Fitting a nanobody to a head decoration protein

The site on this head decoration protein from Bacteroidota poses a mixed chemical problem. Its strands and loops set aromatic and aliphatic side chains among serines, threonines, charged groups and exposed backbone. A binder has to cover the greasy parts while replacing the hydrogen bonds to water that the polar parts give up.

The target sequence is: MGLHPKKESAQSGKVIFQKVLETARGGFTLDPSGLSEGNVIPAGTPISFDETTRKARILKTAKVYETAGGSATTYKVEKGHLLKVGEYAGATVGGPAYAITAIDTSNSAYDTITVGTTIGAASAGAALFQSSATGASSAALMVTAKGLSWDDVEYAEDASVSVVLRGTLYARRAPAVPSSVVTGLPLIIFSNSY

The starting nanobody is: QVQLVESGGGSVQAGGSLRLSCAASGTTYSILAMGWFRQAPGKEREGVAALITWDGRTYYADSVKGRFTVSLDNAKNTVYLQMNSLKPEDTALYYCAASKYGPNLEDWGPNYAYWGQGTQVTVSA

Predicted complex (target, then binder):
Amino acid sequence: MGLHPKKESAQSGKVIFQKVLETARGGFTLDPSGLSEGNVIPAGTPISFDETTRKARILKTAKVYETAGGSATTYKVEKGHLLKVGEYAGATVGGPAYAITAIDTSNSAYDTITVGTTIGAASAGAALFQSSATGASSAALMVTAKGLSWDDVEYAEDASVSVVLRGTLYARRAPAVPSSVVTGLPLIIFSNSY
Amino acid sequence: QVQLVESGGGSVQAGGSLRLSCAASGTTYSILAMGWFRQAPGKEREGVAALITWDGRTYYADSVKGRFTVSLDNAKNTVYLQMNSLKPEDTALYYCAASKYGPNLEDWGPNYAYWGQGTQVTVSA
Repeated sequence: MGLHPKKESAQSGKVIFQKVLETARGGFTLDPSGLSEGNVIPAGTPISFDETTRKARILKTAKVYETAGGSATTYKVEKGHLLKVGEYAGATVGGPAYAITAIDTSNSAYDTITVGTTIGAASAGAALFQSSATGASSAALMVTAKGLSWDDVEYAEDASVSVVLRGTLYARRAPAVPSSVVTGLPLIIFSNSY
Repeated sequence: QVQLVESGGGSVQAGGSLRLSCAASGTTYSILAMGWFRQAPGKEREGVAALITWDGRTYYADSVKGRFTVSLDNAKNTVYLQMNSLKPEDTALYYCAASKYGPNLEDWGPNYAYWGQGTQVTVSA
């Protein structure tokens, strides 16, 4: 006898994972750093976890809405990202990363992220990511993912998340991720179908 | 509200070692990075070392690489600075600081919201 978890999508109702072969058992409590009540962590978000503390932390990304050139200091990104003013943003691991100085949410189609110094070129569809460092060649992932989040989670104190370790993702329906996340998760297939 | 209290400062001869401690209390769950800064008389405050609290990645000023080690004891909410091979130019008031954003040592002013009162380190020739 088993209980099937209630499947709920707060966003689109779309299936994000074509197939889930393995999860990190027991689930995890989201670490609150950088999260506010009401934030939605979409299914397919890169995520790390600590099996002793049972905490998990996401890698924040934002999907580039419109290609930005190599000297850009403003970046248009799709709505629903979780980046915040003061956090560090990068576009290419090993490239430039700098603090976000403003986020303009007034446009209905995208947000505009401003940085004080360019973080370099970013093509439409690519991912900006929360960086662990700042500098002209210091961009690095704030979180090194061990898996992807399984379901949409609306953040609240002690919110739980399940982590997919092995399976197939519909990548165009999920958050955009840097290529280093894809290569770092070799048991997950990022499918461009649908 | 995060409170930071440093300890472990003192006087030592060149070549010696000291270990500084910084105990954190209050709402520490929002802290992404903790770091050490120093200010010698008549000089600007400068970054020394920092770490990311989630995974322990460390960052150092060039002037202390290989000599200083920053570490975290999560059970005690305490960050340490182990200072080896001390030089007279390491003489300064050392501050512990905490950031909600990351371990930036250069543009530290807006980055670090919480500061300790400092502990003196004096290195004699």

Numbering runs sequentially along each chain, not by an antibody scheme. All structures and effects on binding here are computed estimates, and none has been measured. Each variant is made from the best design so far, the reference, and compared with it. Edited residues always belong to the binder.

We begin with leucine in place of Ile31, which grazes target Ser33, and serine in place of Gly102, whose backbone hydrogen-bonds to target Tyr88. Think of the pair as a large predicted downgrade to binding. No reliable pose emerges. A side chain at 102 may crowd the backbone contact, but this variant cannot separate the edits.

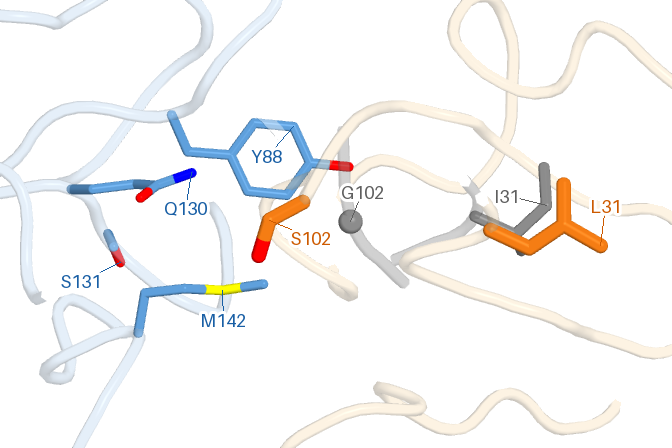
Leucine at 31 and serine at 102, laid onto the reference pose near target Tyr88, Gln130, Ser131 and Met142, with old side chains gray, new ones orange and target residues blue. In every panel, a dashed line is a polar contact in that particular model; the description keeps to bonds found in a majority of the models.

Next comes valine in place of Glu106, a CDR3 residue with no persistent target contact. Under this edit, predicted binding is much worse, and the complex is left uncertain. The contacts do not explain this, though a branched, greasy residue could alter the loop's shape.

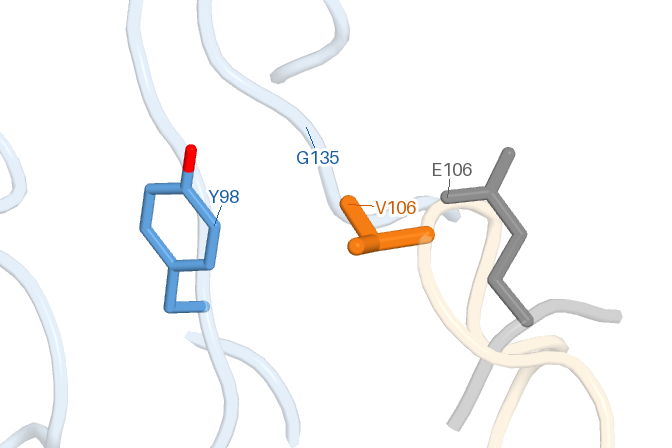
Valine at 106, laid onto the reference pose near target Tyr98 and Gly135.

Glycine in place of Tyr29 comes with arginine in place of Gly102. Tyr29 rests against target Pro32 and makes a backbone hydrogen bond to target Ser33, while Gly102 bonds to target Tyr88. The combination appears strongly detrimental to modelled binding, with no settled placement. Either a floppier CDR1 or a bulkier CDR3 could be responsible.

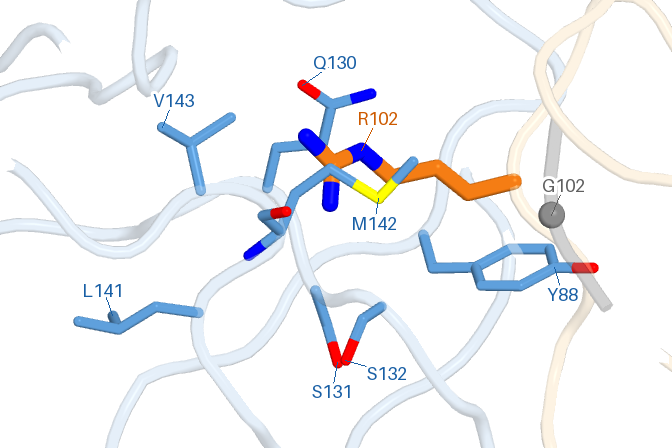
Arginine at 102, laid onto the reference pose near target Tyr88, Gln130, Ser132 and Met142.

Another variant has phenylalanine in place of Ile52, which touches target Ser132 and Met142, and histidine in place of Tyr101, which lies along target Gly86, Glu87 and Tyr88. Judged against the reference, its predicted hold is far looser, and its pose is unreliable. Phenylalanine may be too large, or histidine may cover too little of the strand.

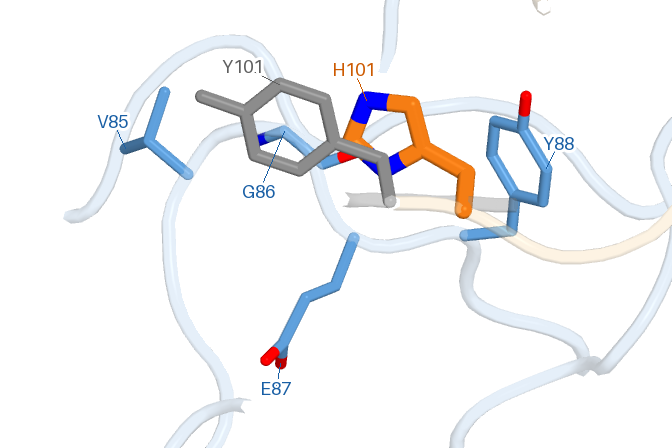
Histidine at 101 with target Val85, Gly86, Glu87 and Tyr88.

Glycine in place of Asn111 changes a residue that hydrogen-bonds to target Tyr88. Think of this as a steep downgrade to predicted binding. No convincing complex forms. Glycine removes the amide and also frees the backbone, so the cost could lie in CDR3 flexibility as much as in the bond.

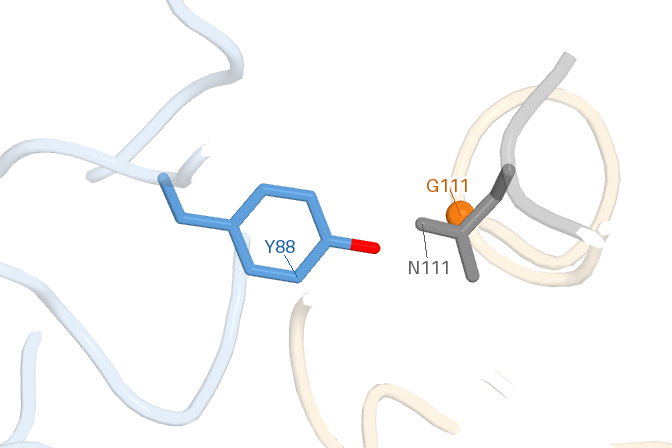
Glycine at 111 with target Tyr88.

Now take lysine in place of the binder's Arg57, which hydrogen-bonds to target Ser132 and to the backbone of target Leu141 and Met142. With lysine, expected binding is much worse and the docking is unresolved. The charge is unchanged, so geometry probably matters: a flat guanidinium spreads its donors across acceptors that a lone amino group would struggle to bridge.

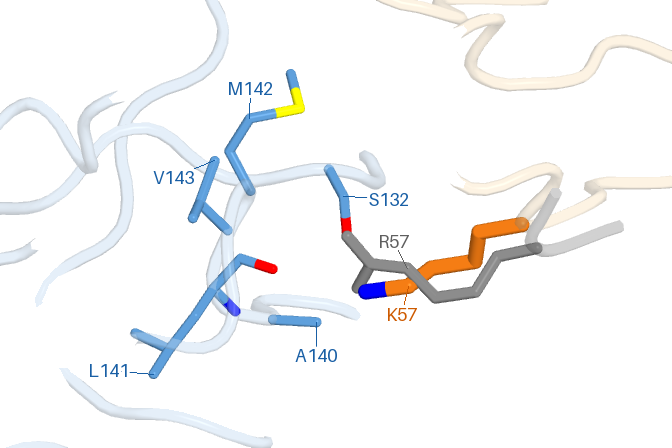
Lysine at 57 with target Ser132, Leu141 and Met142.

Phenylalanine in place of Trp54 is paired with leucine in place of Tyr59. The tryptophan covers target Ser48, Phe49, Lys55, Ala56 and Arg57, and the tyrosine hydrogen-bonds to target Ser132. Together they appear very detrimental to computed binding, leaving no dependable pose. The smaller ring and the missing hydroxyl are both plausible causes.

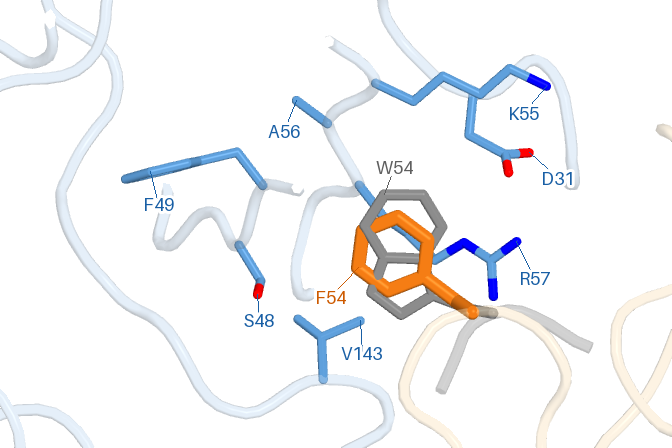
Phenylalanine at 54 with target Ser48, Phe49, Lys55, Ala56 and Arg57.

Phenylalanine in place of Tyr101 removes only the hydroxyl from the ring lying along target Gly86 to Tyr88. Against the reference, this variant's predicted hold is far looser, with no clear binding arrangement. The hydroxyl has no evident hydrogen bond to the target, so the contacts leave the loss unexplained.

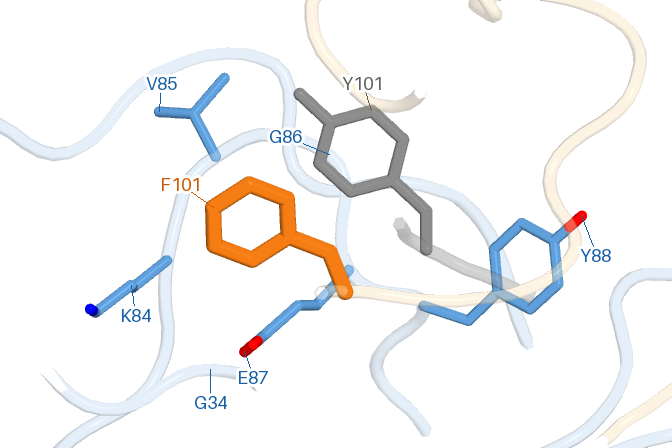
Phenylalanine at 101 with target Val85, Gly86, Glu87 and Tyr88.

Tryptophan in place of Tyr101 enlarges that same ring, while phenylalanine in place of Tyr59 takes away the hydroxyl that reaches target Ser132. Count these as a major predicted downgrade. The nanobody finds no definite position. Either edit could be the cause, although the previous variant suggests that aromatic character alone is insufficient at 101.

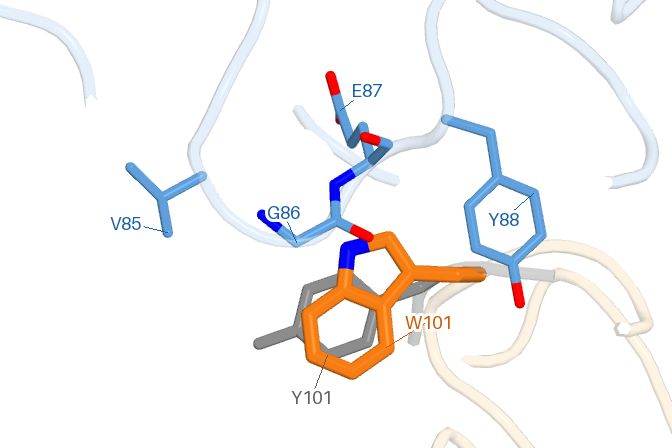
Tryptophan at 101 with target Val85, Gly86, Glu87 and Tyr88.

Aspartate in place of Trp54 puts a small acid where the indole spans the target strands, including Lys55 and Arg57. Under this edit, modelled binding is far worse, and no trustworthy pose remains. Those basic neighbors might seem to invite a carboxylate, but the patch probably needs broad coverage more than an opposite charge.

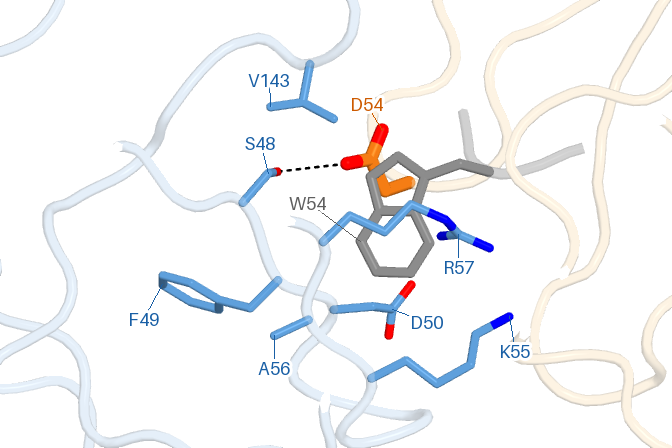
Aspartate at 54 with target Phe49, Asp50, Lys55 and Arg57.

Next are threonine in place of Tyr29, beside target Pro32 and Ser33, and arginine in place of Tyr59, a partner of target Ser132. This pair appears highly detrimental to predicted binding, and the placement is doubtful. Arginine could bring unwelcome charge near the binder's own Arg57, but threonine may share the blame.

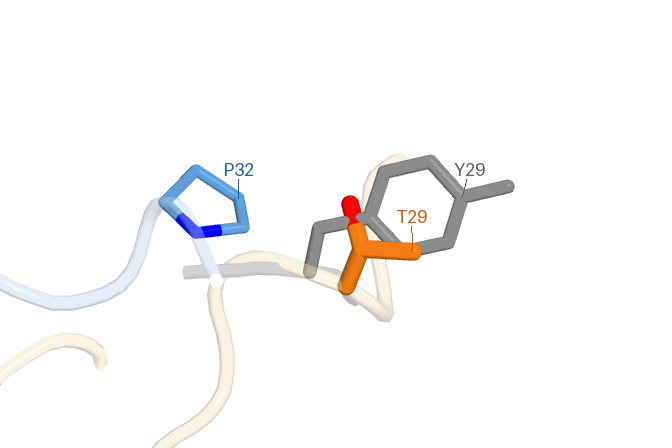
Threonine at 29, laid onto the reference pose near target Pro32.

Serine in place of Gly102 now comes alone, at the backbone contact with target Tyr88. Compared with the reference, the expected hold is much looser, again without a credible pose. This edit could therefore account for the first variant's result by itself. The position probably needs glycine's small size or its unusual backbone angles.

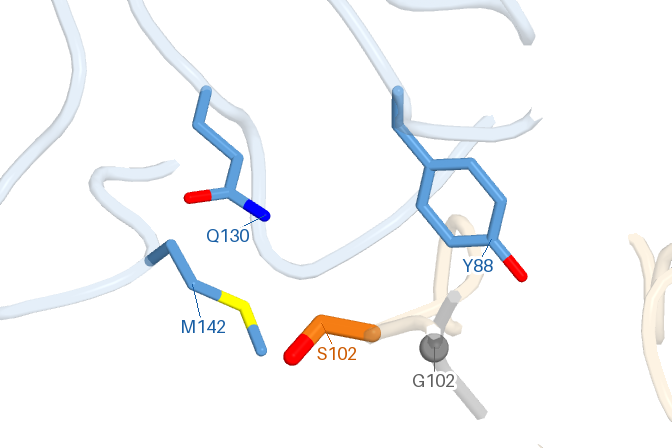
Serine at 102, laid onto the reference pose near target Tyr88, Gln130 and Met142.

Lysine in place of the binder's Arg57 returns with arginine in place of Gly102, changing the residues that bond to target Ser132, Leu141 and Met142 and to target Tyr88. Think of it as a large downgrade in the predictions, with the complex undefined. Lysine was already costly alone, so we learn only that arginine at 102 does not compensate.

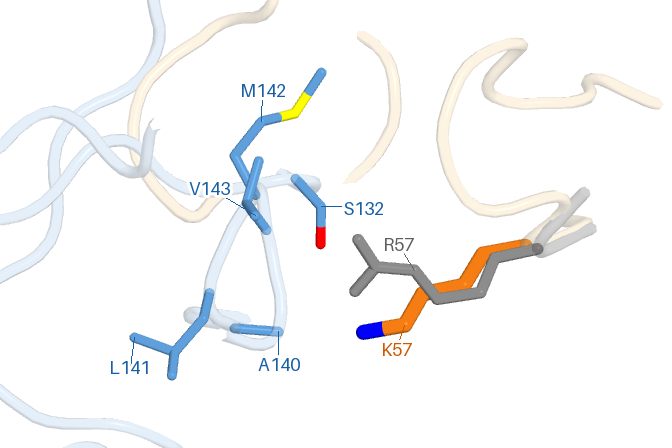
Lysine at 57, laid onto the reference pose near target Ser132, Leu141 and Met142.

Threonine in place of Pro103 accompanies tyrosine in place of Asn104. The proline leans on target Ser132, while the asparagine lies against target Tyr88, bonds to it through backbone and hydrogen-bonds to target Thr134. Under these edits, predicted binding is much worse and no pose stands out. Tyrosine may not fit the compact amide's polar niche, though neither edit is isolated.

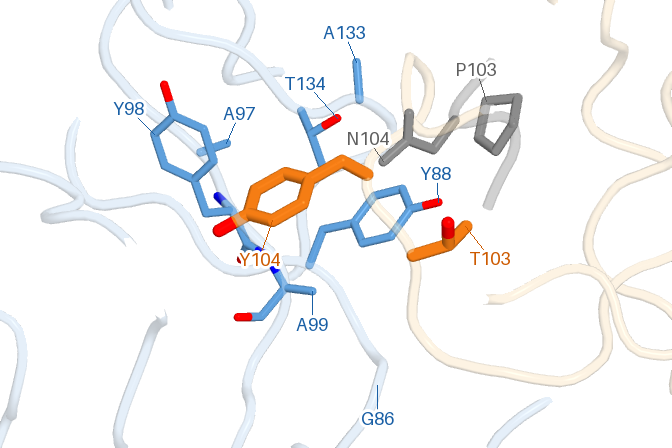
Threonine at 103 and tyrosine at 104, laid onto the reference pose near target Tyr88, Tyr98, Ala133 and Thr134.

Leucine in place of Asp55, which only brushes target Met142, comes with lysine in place of Tyr59, the hydrogen-bond partner of target Ser132. The edits appear strongly detrimental to computed binding, and the docking is ambiguous. Both make the CDR2 region more positive, which may sit badly beside the target's Lys55 and Arg57.

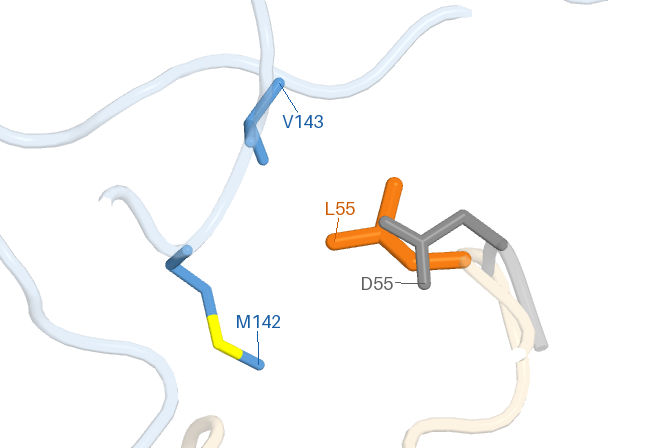
Leucine at 55, laid onto the reference pose near target Met142 and Val143.

Serine in place of Tyr29 is combined with asparagine in place of Leu32. The tyrosine contacts target Pro32 and Ser33, and the leucine sits against target Ser33 and Met142. Judged against the reference, the predicted hold is firmer, and this variant becomes the new reference. Asn32 hydrogen-bonds to target Ser33 and Arg57 while staying against target Met142. Ser29 still touches target Pro32 but loses the backbone bond, and the binder's Pro103 eases off target Ser132. An amide of roughly leucine's size plausibly suits this partly polar spot, though the gain belongs to the pair.

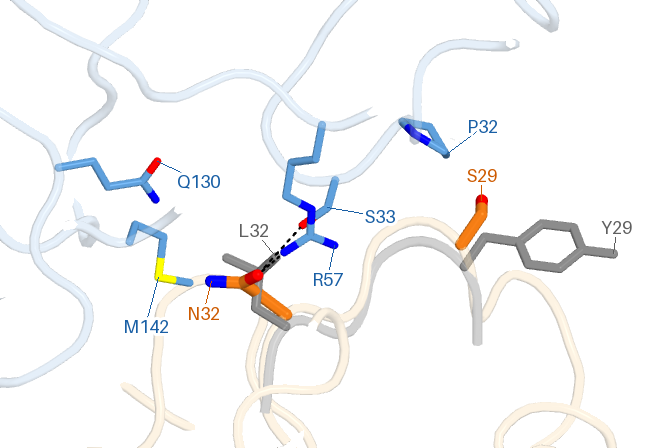
Serine at 29 and asparagine at 32 with target Pro32, Ser33, Arg57 and Met142.

On that background comes valine in place of Pro103, which now only skims target Tyr88 and Ser132. Think of this as a predicted upgrade to binding, and it is carried forward. Val103 makes backbone-to-backbone hydrogen bonds with target Ser132 and Thr134, while the binder's Ile52 leaves target Met142 and its Asn111 stops bonding to target Tyr88. Replacing proline frees a backbone NH and relaxes the chain, probably letting it pair with the target loop. Threonine offered that freedom too, but came with tyrosine at 104 and the earlier CDR1.

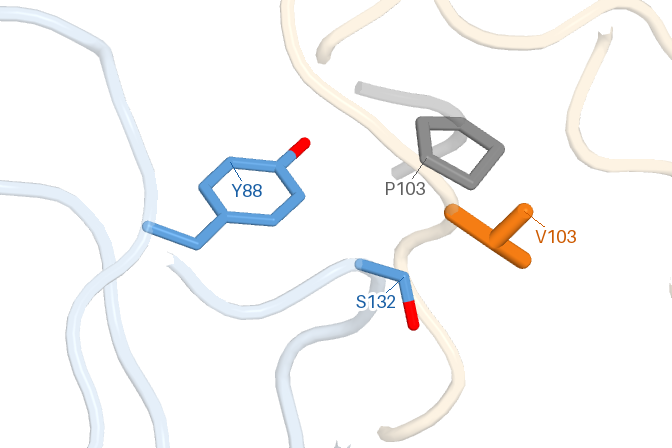
Valine at 103 with target Tyr88 and Ser132.

With valine retained, aspartate in place of Tyr101 replaces the ring along target Gly86 to Tyr88. Under this edit, predicted binding is far worse, so the reference stands. The pose shifts and Asp101 has no lasting target contact. The binder's Gly102 loses its bond to target Tyr88, and its Asn104 loses that to target Thr134. The tyrosine likely helps seat this whole stretch, and a carboxylate may also be repelled by target Glu87.

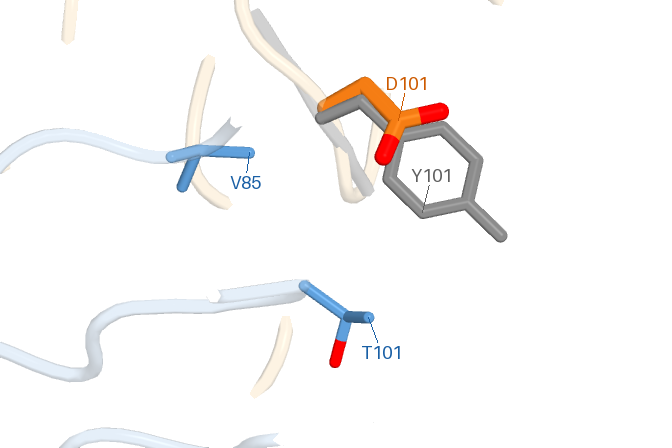
Aspartate at 101, with the old binder laid onto the new pose, near target Val85 and Thr101.

The best design carries Ser29, Asn32 and Val103. It is predicted to bind far better than the start, with a confidently modelled interface. Its sequence is: QVQLVESGGGSVQAGGSLRLSCAASGTTSSINAMGWFRQAPGKEREGVAALITWDGRTYYADSVKGRFTVSLDNAKNTVYLQMNSLKPEDTALYYCAASKYGVNLEDWGPNYAYWGQGTQVTVSA

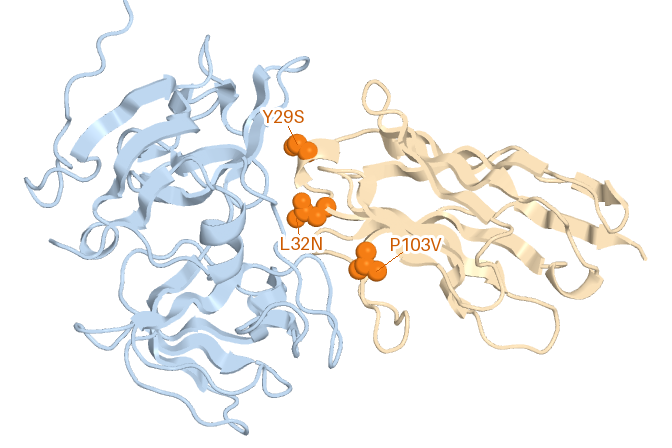
The whole final complex, with the target pale blue, the binder pale orange and the side chains that differ from the start as orange spheres.

For this target, the predictions favor broad rings on the strands and well-placed hydrogen bonds along the loops. In CDR2, they favor tryptophan at 54 over the patch around target Phe49, and arginine at 57 reaching target Ser132 and the backbone of target Leu141 and Met142, with the binder's Ile52 also against that serine. In CDR1, they favor asparagine at 32, bonding to target Ser33 and Arg57, together with serine at 29.

In CDR3, they favor tyrosine at 101 along target Gly86 to Tyr88, glycine at 102, and valine at 103, whose backbone can pair with the target loop. The binder's Asn104 bonds to target Thr134, and its Leu105 pairs with that residue's backbone while nestling against target Ala133 and Ser138. Its Glu106, apparently idle at the start, ends up lying against and hydrogen-bonding to target Tyr98.

The predictions argue against acids at 54 or 101, added bulk at 102, valine at 106 and glycine at 111, and even against the mild-looking lysine at 57 and phenylalanine at 101. Positions 31, 52, 55, 59 and 104 changed only alongside other edits, so their own preferences remain open.